# Designing a minibinder against an archaeal VOC domain protein

The surface covered by the binder was a patch of strands, loops and a short helix, with aromatic and aliphatic side chains set among charged ones. It belonged to a VOC domain-containing protein from a Euryarchaeota archaeon. All structures and outcomes here were computed, and none was measured.

Target sequence: MAAPLGRLGYLYVGTADFKRDLEYYTQVLGATVLWNYNEFGANVAGLRLSEGPQYLLADHRPAPSCLPLFEVKDLKAAAKDLRARGWKPEGRSVEIPPGPCYVFKDPSGNPLGIFENARPGLVAEAFGGVRRRGKKR

Starting binder, 83 residues: SLLADILESYKEKYPDVKISLDDIKKFKDDEEAKKLKKEFEEEMEEIKNSGLSEIDKKQRSFSALIEYYEKLIEYVVYKLENQ

Co-folded model of the target and the binder:
């Protein structure tokens, strides 16, 4: 049995101009910024646009691009099982704030990813929206 | 900060562990902590000098930083548990 893909956790969105595009999402689309990191010139922000998956707006992804990130329980085990079925990632895994992930493409070239929720406090805070700002109701 | 958020996530995953940013400051000059920092700096230099695109350099650098912070936290937890 293939490793089951879990929830669609994120849409990983590339931006060519992080500040401009973040302003568009917040001012025009009404998105809430849940968290925002800037490290070594790499920017990534978690955005809530709707009740669906959180957007990861990042200048370390190609622009334009938008790839779904699906949660798996154990990234190494999932990768091993997927490789046995003919899957090939686009390189080694990389760390994103929620946990390690693999990026790949389907046979038509559509980008996808899988990630392990290794830092669930970051994800929970993103979906809950208020933990670092004060007490939850 | 990213380090603080990773630390808080670690503490939620392992609720019996008592660690703070002050503990990280306490051990940051240990030989092992210096070694971890040096390895991170060497990886960053390799990324800087690589043939990767600027986008891929950003991704690798961000990933390397998260890995470094996790190793540092694990080392400090080890030190606290073995005092």
């Amino acid at each position: 049995m293939a490793a089951p893909l879990g929830r669609l956790g994120y849409l990983y969105v590339g931006t060519a101009d992080f500040k401009r595009d973040l302003e568009y999402y917040t001012q025009v689309l009404g998105a809430t910024v849940l968290w925002n990191y800037n490290e070594f010139g790499a920017n990534v922000a978690g955005l809530r646009l709707s009740e669906g998956p959180q957007y990861l707006l990042a200048d370390h992804r190609p622009a334009p691009s938008c790839l779904p990130l699906f949660e798996v329980k154990d990234l190494k085990a999932a990768a091993k099982d997927l490789r046995a079925r003919g899957w090939k990632p686009e390189g080694r895994s990389v760390e994103i704030p929620p946990g390690p992930c693999y990026v790949f493409k389907d046979p038509s070239g559509n980008p996808l990813g899988i990630f392990e929720n290794a830092r669930p406090g970051l994800v929970a805070e993103a979906f809950g929206g208020v933990r670092r700002r004060g007490k939850k109701r | 900060s990213l380090l603080a958020d990773i630390l808080e996530s670690y503490k939620e995953k392992y609720p019996d562990v008592k660690i703070s940013l002050d503990d990280i400051k306490k051990f940051k000059d240990d030989e092992e902590a210096k070694k971890l920092k040096k390895e991170f700096e060497e990886e960053m230099e390799e990324i800087k000098n690589s043939g990767l695109s600027e986008i891929d350099k950003k991704q690798r650098s961000f990933s390397a930083l998260i890995e470094y912070y996790e190793k540092l936290i694990e080392y400090v937890v080890y030190k606290l548990e073995n005092q």

Each step mutated the best design so far and was compared with it.

## Step 1: I66K/E70L

In binder helix 4, Ile66 lay against target Glu95 and Ile96, while Glu70 sat near Glu95 and paired with target Arg119. The mutations were predicted to diminish binding sharply. No reliable pose emerged, perhaps because a hydrophobic contact and a salt bridge were removed together.

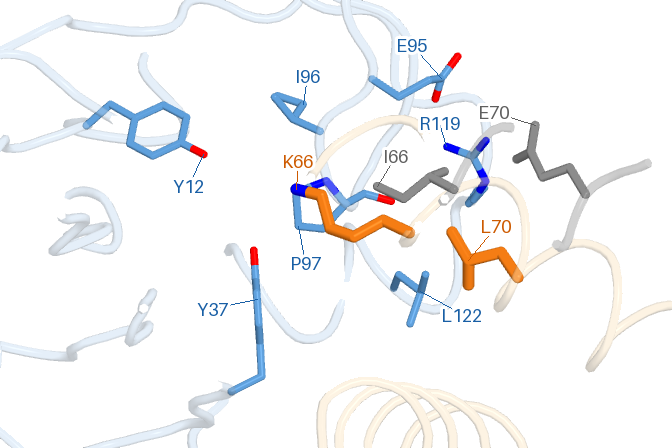
I66K/E70L near target Glu95, Ile96 and Arg119, with old side chains gray, new ones orange and target residues blue. Dashes in these pictures mark polar contacts in a single prediction; some don't hold up in repeat predictions, and the text doesn't count them.

## Step 2: L2A/E43I

Binder Leu2, in helix 1, rested on target Tyr37 and Glu39; Glu43, in helix 3, grazed target Arg92. Predicted binding fell steeply. The complex could not be modelled confidently, and alanine may have been too short to replace the leucine.

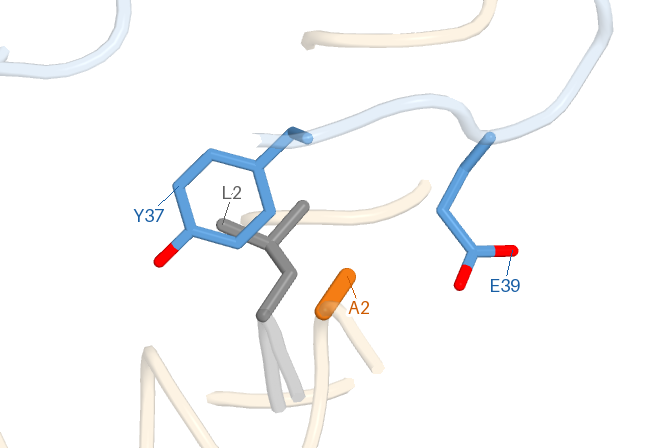
L2A beside target Tyr37 and Glu39.

## Step 3: D5N/Q59N

Binder Asp5, in helix 1, hydrogen-bonded to target Tyr37, touched Leu122 and formed a salt bridge with Arg132. Gln59, in helix 4, contacted target His60 and Val94. This pair was predicted to diminish binding. Asn5 kept the hydrogen bond but lost Arg132, and the shorter Asn59 missed Val94. Binder Lys58 also lost its salt bridge to target Asp59, suggesting that helix 4 had loosened.

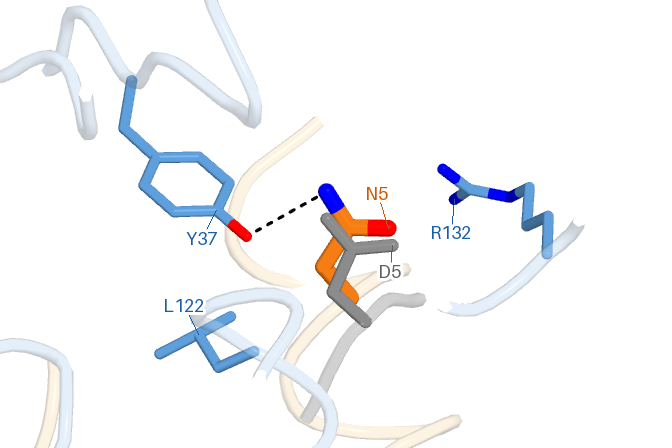
D5N with target Tyr37, Leu122 and Arg132.

## Step 4: K58L/R60Q

In binder helix 4, Lys58 paired with target Asp59 and lay along Gly41, Ala42 and His60, while Arg60 faced the like-charged target Arg92. The model predicted much weaker binding. It found no dependable pose; losing the lysine's salt bridge plausibly outweighed any relief of repulsion.

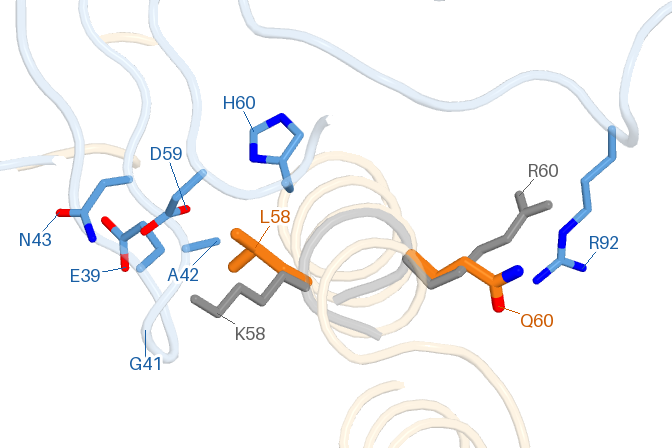
K58L/R60Q laid onto the earlier design's pose, near target Asp59, His60 and Arg92.

## Step 5: D5M/L65N

Binder Asp5, the partner of target Tyr37 and Arg132, was mutated along with Leu65, which touched target Glu39 and Phe40 from helix 4. Binding was predicted to diminish. Met5 kept only packing against Tyr37 and Leu122, and Asn65 reached only Phe40. A polar amide may have suited that ring poorly.

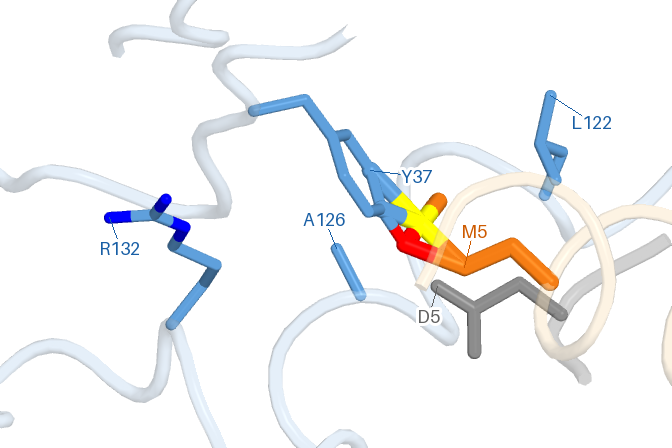
D5M among target Tyr37, Leu122 and Arg132.

## Step 6: D5G/Y78W

This step removed the Asp5 side chain facing target Tyr37 and enlarged binder Tyr78, a helix 4 residue without stable target contact. A large loss of binding was predicted. With no trustworthy pose, contacts could not say which mutation mattered.

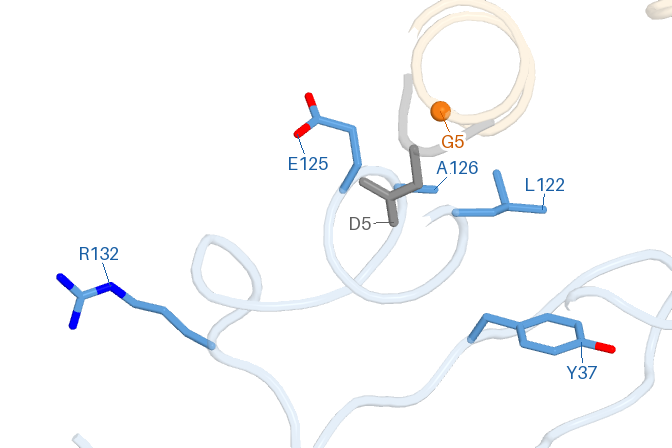
D5G near target Tyr37, Leu122 and Arg132.

## Step 7: E12A/F62N

Binder Glu12, in helix 1, paired with target Arg131. Phe62, in helix 4, nestled among target Tyr37, Glu39, Ala42, Val44 and Pro97. Together the mutations were predicted to diminish binding. Ala12 made no lasting contact, while Asn62 hydrogen-bonded to Tyr37 and touched His60, probably a poor exchange for a ring filling a largely nonpolar pocket.

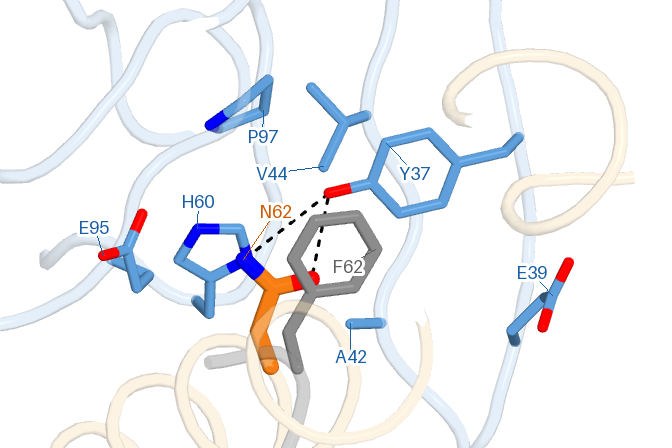
F62N amid target Tyr37, Ala42, Val44, His60 and Pro97.

## Step 8: D5N/E43D

Binder Asp5, paired with target Arg132, again became asparagine, while Glu43, which brushed target Arg92, was shortened. Predicted binding was essentially unchanged, and the starting design was retained. Asn5 held Tyr37 without Arg132, and Asp43 had no steady partner. That salt bridge thus seemed dispensable, which cast suspicion on Q59N in step 3.

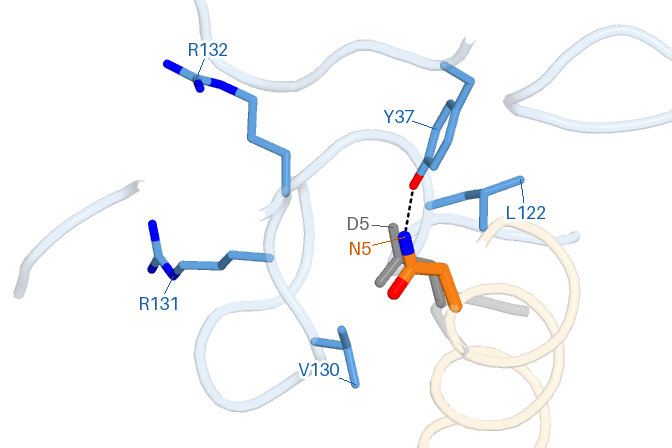
D5N beside target Tyr37, Leu122 and Arg132.

## Step 9: L2M/L65G

Binder Leu2 contacted target Tyr37 and Glu39, and Leu65 contacted target Glu39 and Phe40. The pair was predicted to boost binding and was carried forward. Met2 kept the old contacts, reached Phe40 and made a backbone hydrogen bond to Glu39, while Gly65 only skimmed Phe40. Binder Ser9 and Lys13 gained hydrogen bonds to the target backbone at Pro120 and Ala118, respectively. Removing Leu65 may have made room for the flexible methionine, though neither mutation was tested alone.

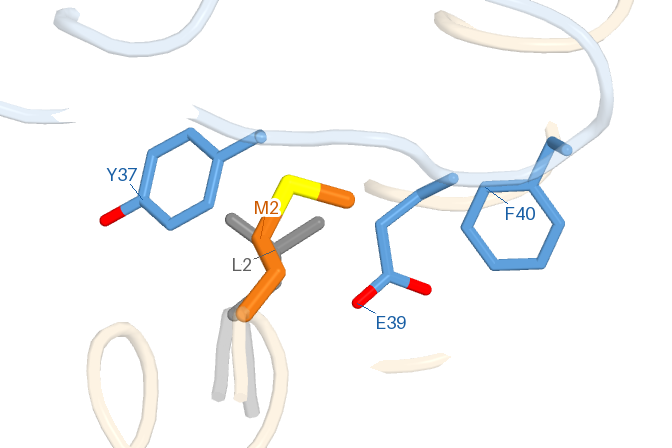
L2M against target Tyr37, Glu39 and Phe40.

## Step 10: I6V/G65N

Binder Ile6, in helix 1, leaned on target Arg119 and Leu122; Gly65 hardly met target Phe40. These mutations diminished predicted binding. Val6 lost Arg119. Asn65 touched Phe40 and hydrogen-bonded to Glu39, but binder Met2 lost both its Phe40 contact and its hydrogen bond, suggesting competition for the same spot.

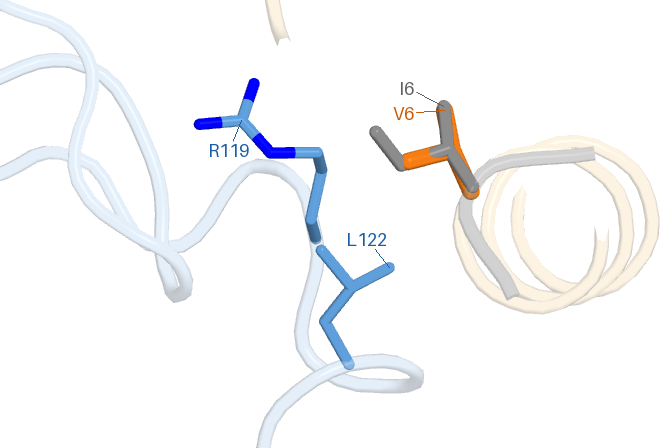
I6V with target Arg119 and Leu122.

## Step 11: E43R/F62E

Binder Glu43 lay at the edge of target Arg92, and Phe62 now contacted target Glu39, Ala42, Val44, His60 and Pro97. Weaker binding was predicted. Arg43 found no steady partner, and Glu62 made only a hydrogen bond to His60. A carboxylate probably suited the nonpolar pocket poorly.

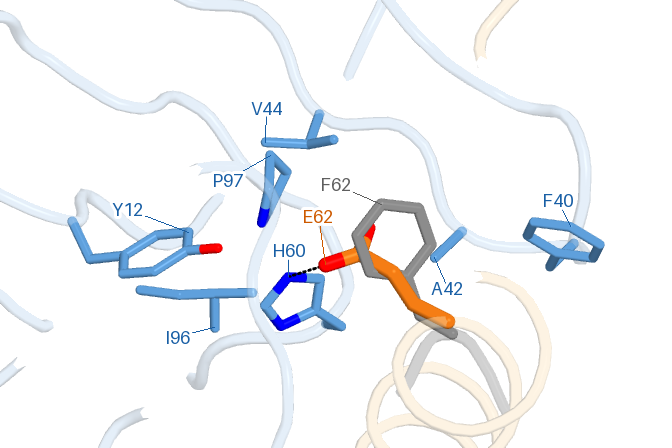
F62E near target Ala42, Val44, His60 and Pro97.

## Step 12: S61L/F62N

Binder Ser61 lightly touched target Phe40, next to Phe62 in its pocket. Mutating both was predicted to diminish binding greatly. Leu61 settled against Phe40, but Asn62 retained only Ala42 and His60. The added packing apparently could not replace the ring's reach to Val44 and Pro97.

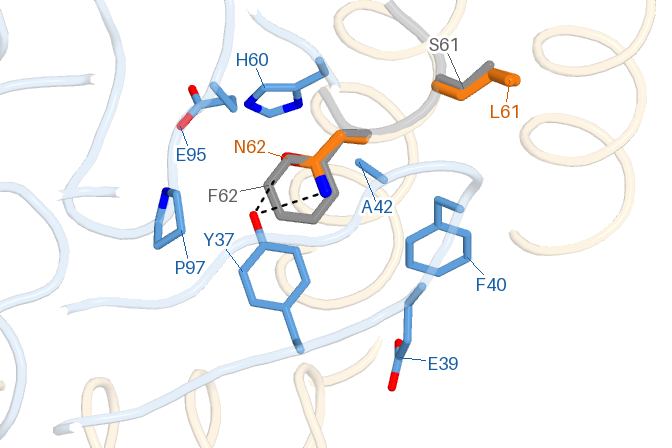
S61L/F62N with target Phe40, Ala42, His60 and Pro97.

## Step 13: D5G/I55V

Binder Asp5 still hydrogen-bonded to target Tyr37 and touched Leu122, while Ile55, in helix 4, rested on target His60, Arg61 and Pro62. The model predicted a boost in binding, and this became the best design so far. Val55 kept the same partners, and Gly5 just grazed Gly121 and Leu122. Helix 1 seemed to reseat: Met2 reached target Leu122, Ser9 moved its hydrogen bonding to the Gly121 backbone, and Glu12 bonded to the Phe127 backbone. Glycine may have allowed this fit, so its different outcome in step 6 could reflect Y78W or the earlier background.

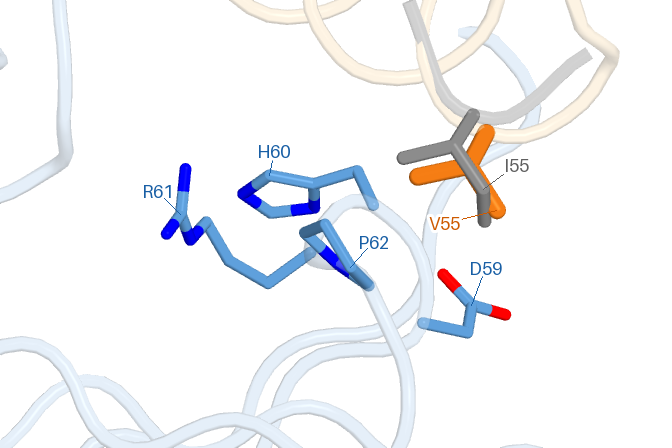
I55V beside target His60, Arg61 and Pro62.

## Step 14: K18D/E67L

Binder Lys18 sat in a loop without steady target contact, and Glu67, in helix 4, lay against the like-charged target Glu95. The mutations left predicted binding about the same and were not kept. Asp18 remained unengaged and Leu67 still touched Glu95, suggesting that the repulsion had cost little.

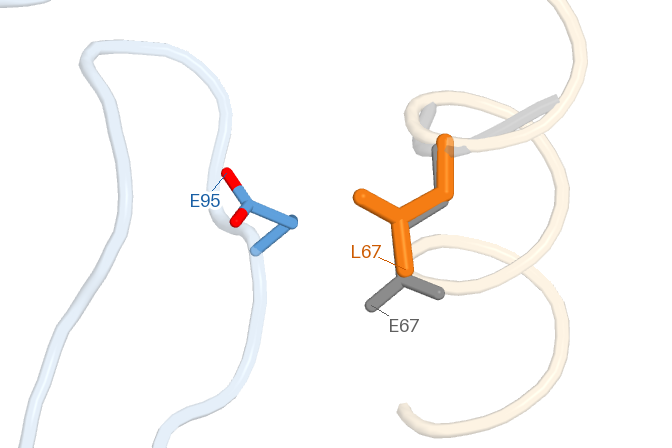
E67L next to target Glu95.

## Step 15: R60K/F62Y

Binder Arg60 was close to target Arg92, and Phe62 packed against target Ala42, Val44, His60 and Pro97. Even these conservative mutations were predicted to diminish binding. Lys60 had no stable contact, Tyr62 kept the ring's partners and added Glu39, and binder Glu12 lost its hydrogen bond to Phe127. The contacts did not clearly explain the decline.

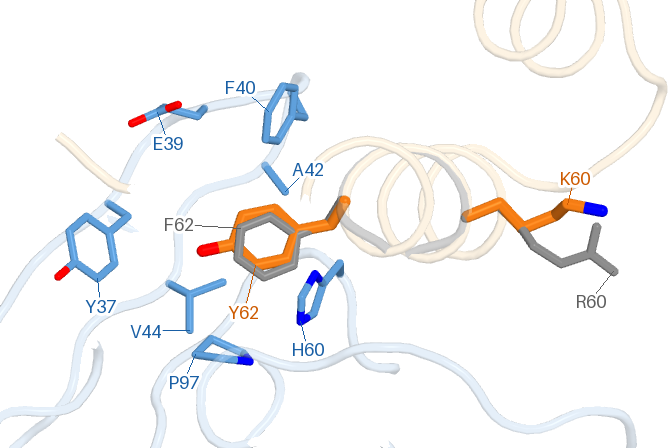
R60K/F62Y with target Glu39, Ala42, Val44, His60 and Pro97.

## Step 16: L36I/M44V

In binder helix 3, Leu36 had no persistent target contact, while Met44 touched target Phe40. Predicted binding hardly moved, so neither mutation was kept. Neither new residue engaged the target steadily, implying that the methionine contact was peripheral.

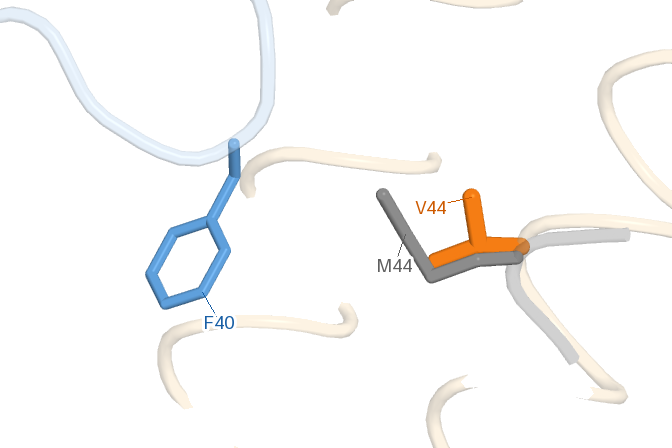
M44V near target Phe40.

## The best design: L2M/D5G/I55V/L65G

The design from step 13 was best overall, with a confidently modelled interface and much stronger predicted binding than the start.

Final sequence: SMLAGILESYKEKYPDVKISLDDIKKFKDDEEAKKLKKEFEEEMEEIKNSGLSEVDKKQRSFSAGIEYYEKLIEYVVYKLENQ

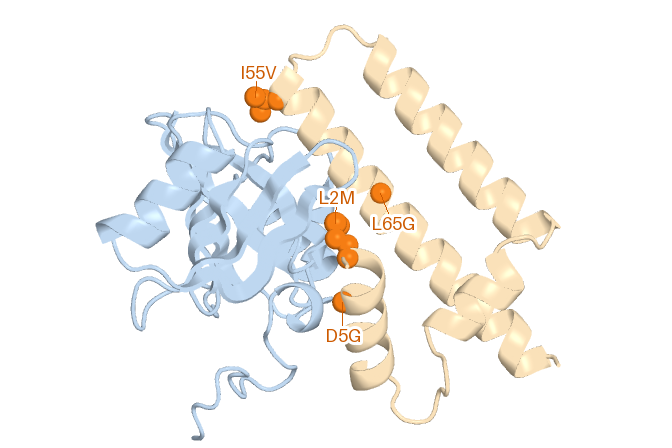
The final complex, with the target pale blue, the binder pale orange and side chains that differ from the start as orange spheres.

## What this target wants

Binder helices 1 and 4 carried the interface. Because mutations came in pairs, individual preferences remain inferences.

On helix 1, the predictions favored a long hydrophobic residue at position 2, spanning target Tyr37, Glu39, Phe40 and Leu122, and isoleucine at 6 against Arg119 and Leu122. Ser9 and Glu12 supplied hydrogen bonds to the target backbone, and Glu8 and Glu12 paired with Arg132.

On helix 4, they favored phenylalanine at 62 among target Ala42, Val44, His60 and Pro97, with valine at 55 on the His60 loop. They also supported keeping Lys58 opposite target Asp59, Gln59 against His60, a hydrophobic residue at 66 by Ile96, and Glu70 opposite Arg119. Glycine suited positions 5 and 65 alongside Met2 and Val55.

The predictions argued against shortening positions 2 or 6, placing asparagine at 65, or replacing Phe62, whether with a small polar residue, an acid or even tyrosine. Mutations aimed at nearby like charges brought no predicted gain.